# Design review: an antibody Fv against a DUF35 protein

The target is a DUF35 domain-containing protein from Pseudomonadota. Its sequence: MTNTYDKPLPTIDEYSKGYWALARQHQLSVQVCRHCGHRHFPASPVCPSCLSDVQTWEPVSGRGTLVSWATFHRAYWNAFRDDLPYHVCLIQLDDGPIVVGNFGNGIPDNVKMGMPMKVQFEDVTPDVSLARFVPA

The site consists mostly of loops, with a few strand residues alongside. The starting Fv: VH: EVQLVQSGAEVKKPGESLKISCKGSGYTSDYYYIGWVRQMPGKGLEWMGIILINRGVARYSPSFQGQVTISADKSITTAYLQWSSLKASDTAMYYCARIDFFMGTFRVDLWGQGTLVTVSS VL: DIVMTQTPLSSPVTLGQPASISCRSSQSLELEQGINLLSWLQQRPGQPPRLLIYEASNRASGVPDRFSGSGAGTDFTLKISRVEAEDVGVYYCMQTQKLPWTFGGGTKVEIK

The two are predicted to dock like this:
């Protein structure tokens, strides 16, 4: 799928470069505050719990449970017009925070709250791998 | 409409203490932040600091560190800005602002009406 | 600290004509996925600031569509497509990328 991906690509910056480096290795990660231990996703310039700016990226298992999902019937970007409807999921990671992602293979036929999920990566460019969630 | 209510205007003398307040309403998030902003007469906006109401954790802009105290009472969703000894140069409008935390980003989404503090002999 | 520089300092505009305000930051305001942590505020005379634009280009609720934001990285623009009398005031850009958060110096929009 390289070179045909026409959706906006993420900008890798100083705050998120650790995440993307691990994602290129197909490892999901979360941001961890070195001051208070709070775990969160996505990247924030400071810890939302204690406002410290000393944070690291730590690999996680990529397993969790489905909390909820939503379907979008309206594209906010022209590149998504052919992908409608598209689906967003909330995953409670076994290792900590709730994360937002997309289903890797569309909504599962037996989708329900609490179902086991795992991360699967889509390599969209040599430098960018995107996390997707599929039934475990 | 305005969801942050600040305490009323103050007229003070140099050396006096002061505590002004900013009360939010109907808030239930773990991520309830209030920032304080100074606007000196005829001047722009200056960031003073931020507090996470539920944790009482505050961070200050370097130029305000040690000059004011930012505190909170989470039981009434109220943030405070305090001076132990006011100076004439503290004469300004003081705004509180709510900061929303969503998807890893901070956004200043609501502003209080302002509290005018006048410090003169 | 991230320095925010606005131009122009004053923008006198004929009613119904466009206005354009520039904001430049000393460091990139861009996060992953192209999100830029730049807001535009409006302060009408005698009023508190009001959020107009967040994340460089998203209009806040209740903001008329004659206001638009654009830009990325270090260079940002607020445009008013047709200035109305109620648009008089001072406009500020603000970054929330790095503490302490900082504002531009302001741009006064007025009717000439």

Binder residues are marked HC (heavy chain) or LC (light chain) and numbered sequentially along each chain; unmarked residues belong to the target. Initially, the HC loops mainly cover Pro42 to Leu51, while the LC reaches Tyr15, Trp20 and Val46. All structures and binding effects here are computed, not measured.

## Around Val46 and Pro48

If the starting design takes LC L99W, it is predicted to bind less strongly. LC Leu99 rests against Val46, and the mutant has no reliable modelled pose. The indole may be too bulky for this spot, so leucine stays.

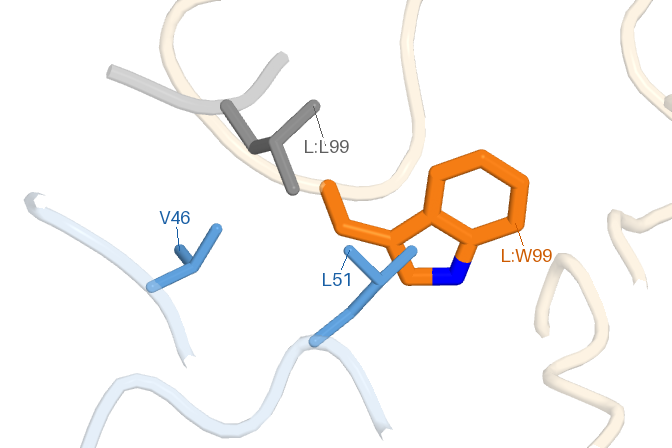
LC L99W near Val46 and Leu51, with the old side chain gray, the new one orange and target residues blue. The close-ups each come from a single predicted structure, whose polar contacts are dashed; the text goes by what most predictions agree on, which may be fewer bonds.

Should HC Y33L and HC F106T be adopted, the target is expected to be held more weakly. HC Tyr33 hydrogen-bonds to the Pro48 backbone and contacts Leu51, while HC Phe106 covers Val46. The mutant cannot be placed with confidence. Leucine lacks the hydroxyl and threonine offers less nonpolar surface, so either could be responsible.

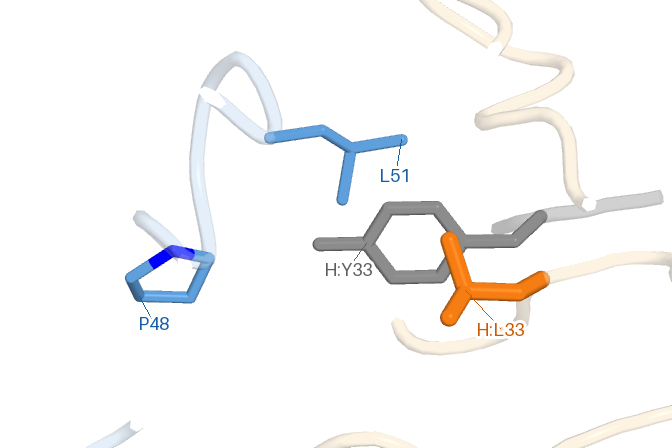
HC Y33L with target Pro48 and Leu51.

## The Tyr15 and Pro45 patch

LC L31F is, by prediction, a better binder and becomes the best design so far. Leucine meets only Tyr15, whereas phenylalanine also reaches Ala43, Ser44 and Pro45, apparently bridging two target loops with its broad ring. LC Gln33 gains a hydrogen bond to the Thr11 backbone, although HC Met103 loses Val100 and LC Leu99 loses Val46.

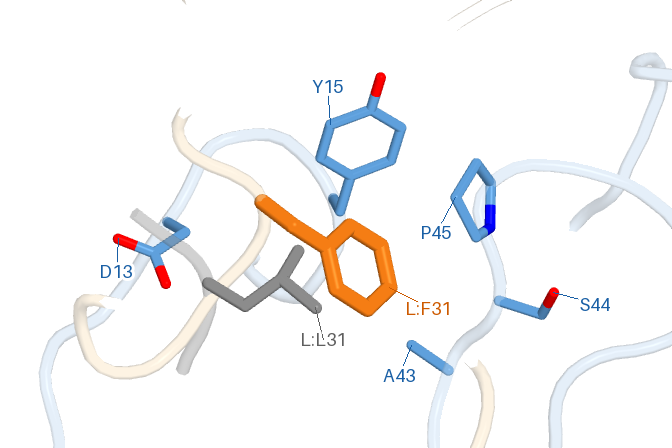
LC L31F among target Asp13, Tyr15, Ala43, Ser44 and Pro45.

If HC F106A and LC F31T are added, predicted binding is far weaker. The pair removes the ring over Val46 and the ring between Tyr15 and Pro45, and no dependable pose results. Small side chains probably leave these surfaces uncovered, though the two effects cannot be separated.

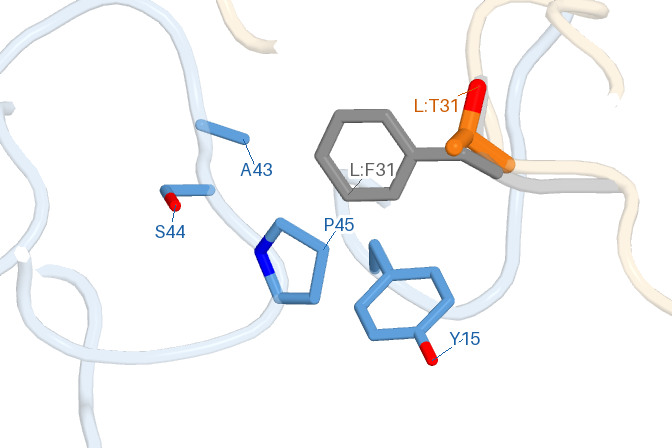
LC F31T laid onto the earlier design's pose, with target Tyr15 and Ala43 to Pro45.

Should HC M103F and LC F31G be adopted, the modelled hold is far weaker. HC Met103 lies against Pro42, where a rigid ring may fit less easily, and glycine removes the whole bridging side chain of LC Phe31. The pose is unresolved. Both mutants that give up this phenylalanine fare badly, but each carries a second mutation.

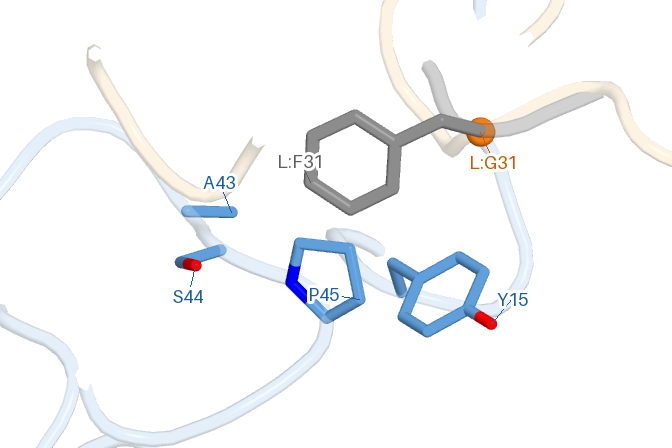
LC F31G laid onto the earlier design's pose, beside target Tyr15 and Ala43 to Pro45.

## CDR-H1 and CDR-L3

HC D30E is computed to be a roughly neutral change, and aspartate stays. Neither residue makes lasting contact with the target, so lengthening the side chain at the same charge plausibly matters little.

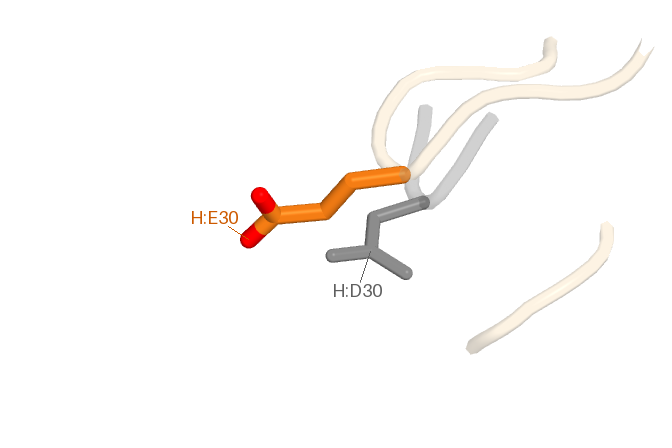
HC D30E, with no target residue close enough to draw.

If the binder takes LC Q97R, it is predicted to bind about as strongly. Glutamine already touches Tyr15, and arginine keeps that contact and adds a hydrogen bond. The cost of desolvating and ordering a long, charged side chain may offset the bond. Glutamine is retained.

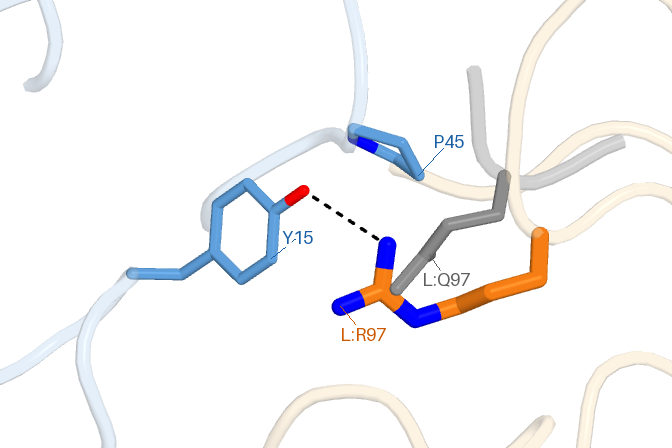
LC Q97R with target Tyr15 and Pro45.

## Asp13 and the loop from Ser44 to Val46

Should HC F106V and LC E32N be adopted, a weaker hold is expected. LC Glu32 sits against the like-charged Asp13, so a neutral amide might ease repulsion, but valine has less reach toward Val46 than phenylalanine. No trustworthy pose is available to divide the blame. Every replacement of HC Phe106 accompanies a loss, though none is tested alone.

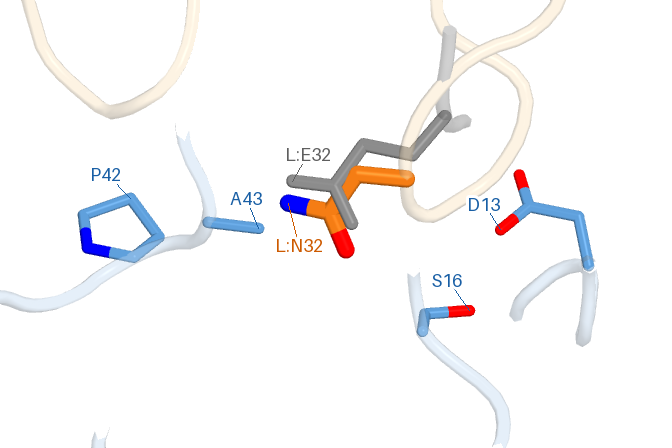
LC E32N near target Asp13, Ser16, Pro42 and Ala43.

LC L37Q is predicted to make a far worse binder. Leucine only grazes Pro45 and the mutant has no settled pose, so direct contacts do not explain the size of the loss. The leucine may support neighbouring binder loops in a way that a polar amide cannot.

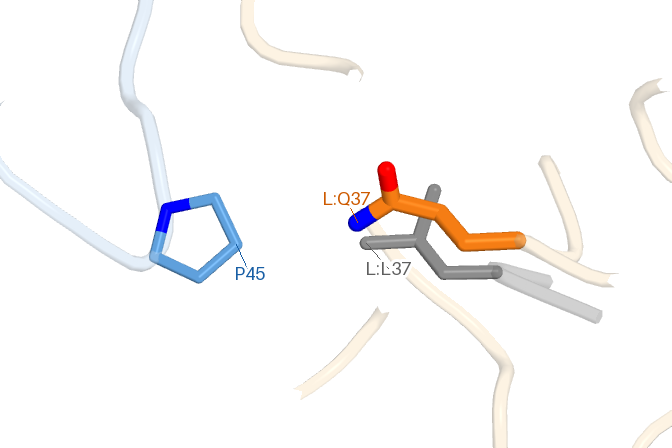
LC L37Q beside target Pro45.

If HC G104R and LC E32H are introduced, computed binding is far weaker. The HC Gly104 backbone hydrogen-bonds to Ser44, a close approach that may leave no room for arginine. Histidine also changes the shape and charge facing Asp13. With the pose uncertain, neither mutation can be singled out.

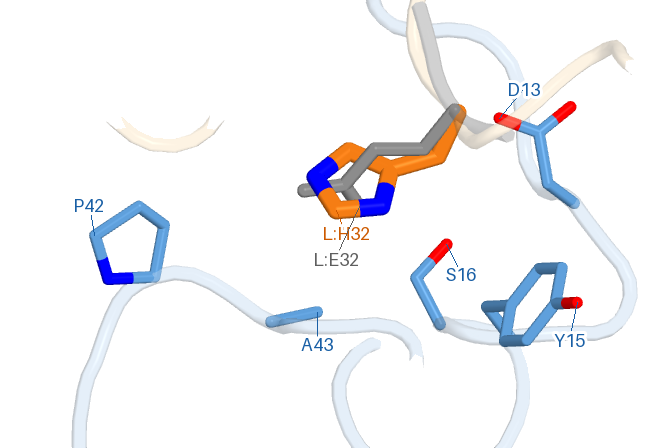
LC E32H laid onto the earlier design's pose, near target Asp13, Tyr15 and Ser16.

## Pro48 and Ser49

Should HC Y31K and HC L52Y be adopted, the target is predicted to be held about equally tightly. HC Tyr31 hydrogen-bonds to His38 and leans on Pro48, while lysine makes no persistent contact. HC Tyr52 meets Ser49 as leucine does, and HC Met103 loses Pro42. Either the lost contacts matter little or the new tyrosine compensates. The pair is not kept.

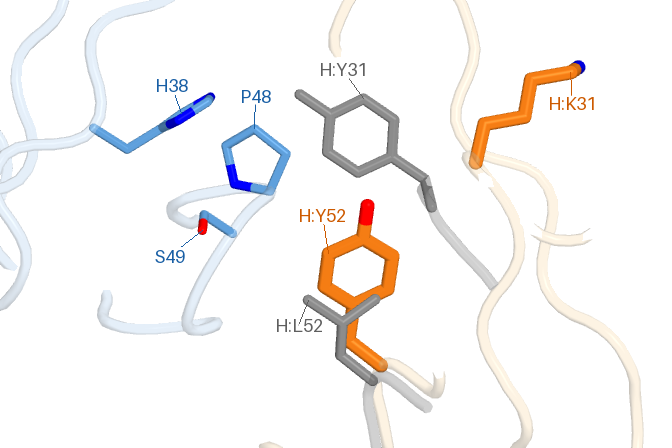
HC L52Y and HC Y31K with target His38, Pro48 and Ser49.

HC F101P is modelled as a far worse binder. Phenylalanine lies across Ser44 and Pro48, and the mutant finds no convincing pose. Proline removes the aromatic surface and restricts the backbone, which could distort CDR-H3.

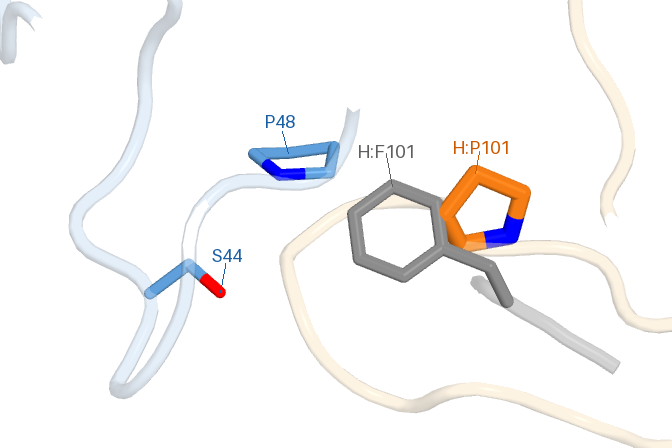
HC F101P with target Ser44 and Pro48.

## CDR-L1 and the CDR-H3 tip

If the binder takes LC E30G, it is predicted to bind more strongly. Glutamate places a negative charge near Asp13, whereas glycine is uncharged and just brushes Tyr15. LC Glu32 also gains a hydrogen bond to Ser16. Relief of repulsion is a likely cause, perhaps helped by a more flexible loop. This mutation joins LC L31F in the best design so far.

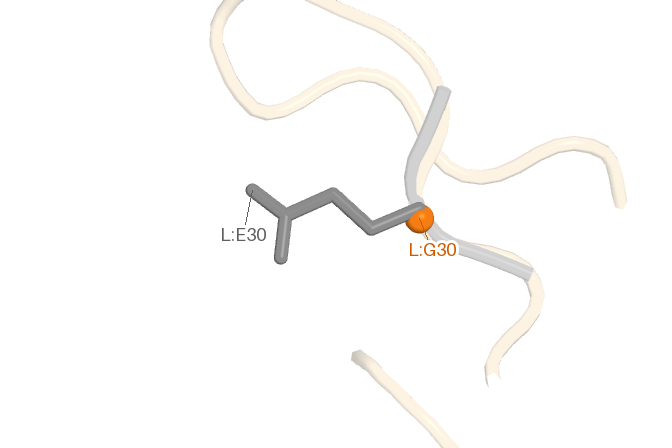
LC E30G, with no target residue near enough to draw.

Should HC G104N be adopted, the expected hold is far weaker. The mutant has no reliable pose, and this time the glycine that bonds to Ser44 is changed alone. As with arginine, a side chain may crowd the target or disfavor a backbone shape that glycine adopts easily.

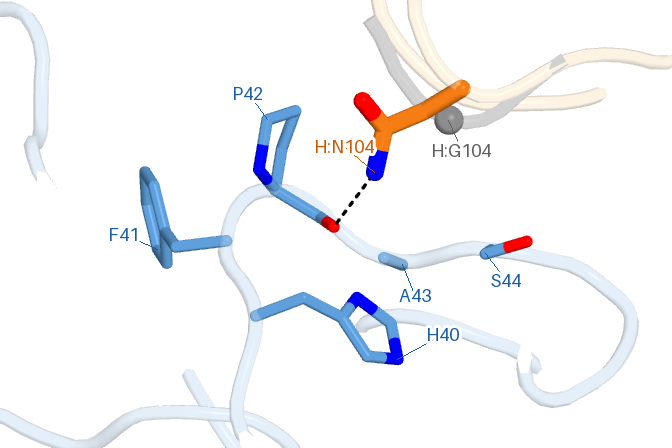
HC G104N beside target His40 to Ser44.

LC Q33N is, by computation, a worse binder. Glutamine contacts Pro10, hydrogen-bonds to the Thr11 backbone, and bonds to Asp13 through both side chain and backbone. Asparagine, a methylene shorter, only skims Pro10 and Thr11, suggesting that reach matters. LC Glu32 gains packing against Ser16, while HC Phe106 loses Leu51. Glutamine stays.

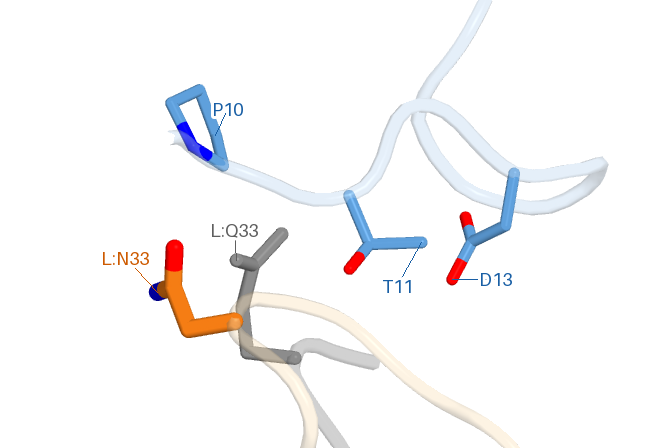
LC Q33N with target Pro10, Thr11 and Asp13.

## The HC against Ser44 to Cys50

If HC L52N and HC F101Y are introduced together, predicted binding is stronger, and both enter the best design so far. Where leucine simply touches Ser49, asparagine hydrogen-bonds to the backbone of Pro48 and Ser49. HC Tyr101 preserves the ring contacts with Ser44 and Pro48, and HC Tyr33 gains packing against Pro48. An amide seems well suited to this exposed backbone, but neither mutation is tested alone.

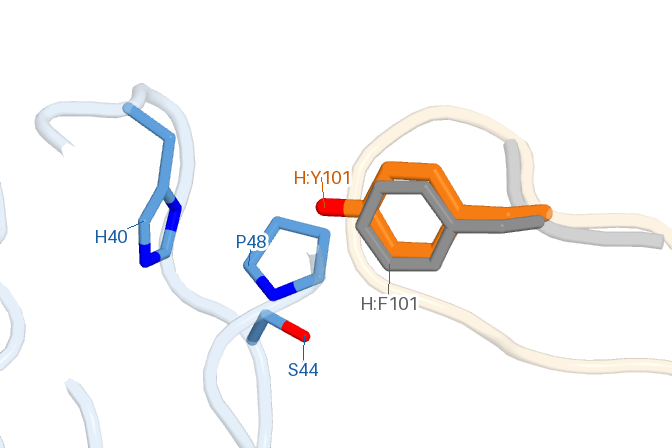
HC F101Y with target His40, Ser44 and Pro48.

Should HC R55G be adopted, the target is expected to be held more weakly. Arginine hydrogen-bonds to Ser49, and glycine makes no stable contact. HC Arg59 gains a bond to the Cys50 backbone, but HC Val57 loses Cys50 and HC Tyr101 loses Ser44, suggesting that the arginine helps seat the surrounding loops. HC Arg55 is retained.

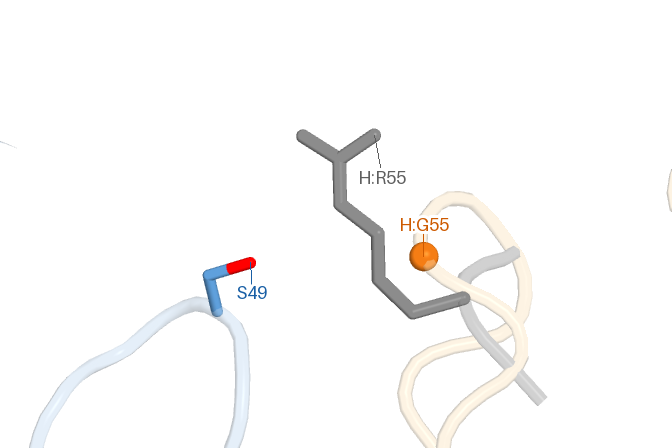
HC R55G beside target Ser49.

## The whole interface

The best design overall carries LC E30G, LC L31F, HC L52N and HC F101Y. It is predicted to bind far better than the start, with moderate confidence in the modelled interface. Its sequence: VH: EVQLVQSGAEVKKPGESLKISCKGSGYTSDYYYIGWVRQMPGKGLEWMGIININRGVARYSPSFQGQVTISADKSITTAYLQWSSLKASDTAMYYCARIDYFMGTFRVDLWGQGTLVTVSS VL: DIVMTQTPLSSPVTLGQPASISCRSSQSLGFEQGINLLSWLQQRPGQPPRLLIYEASNRASGVPDRFSGSGAGTDFTLKISRVEAEDVGVYYCMQTQKLPWTFGGGTKVEIK

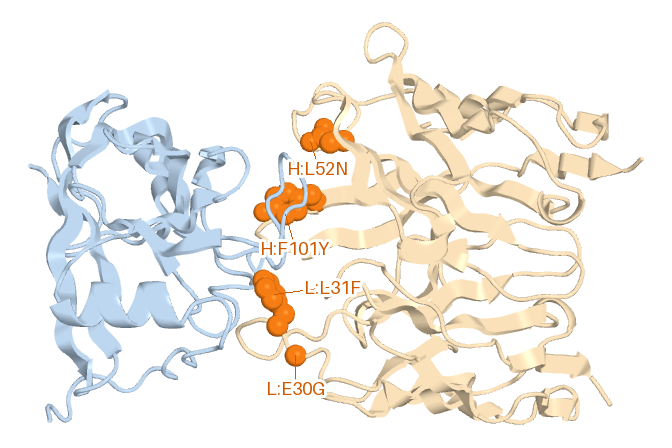
The final complex, with the target pale blue, the binder pale orange and side chains that differ from the start as orange spheres.

On the LC, the predictions favor an aromatic ring at position 31 spanning Tyr15 and Ala43 to Pro45, and a glutamine at 33 long enough to bond with Thr11 and Asp13. Near Asp13, they prefer glycine to glutamate at LC 30. Leucine fares better than polar glutamine at LC 37 and bulky tryptophan at LC 99.

On the HC, they favor glycine at 104 against Ser44, an aromatic ring at 101 over Pro48, and arginine at 55 bonding to Ser49. Paired mutations give less direct support for HC Tyr33 and HC Asn52 as partners for the target backbone, and for HC Phe106 over Val46 and Leu51.

The changes to avoid, on these predictions, are shrinking the central aromatic residues, adding a side chain at HC 104 and placing proline at HC 101. An extra hydrogen bond, as at LC 97, does not by itself ensure better predicted binding.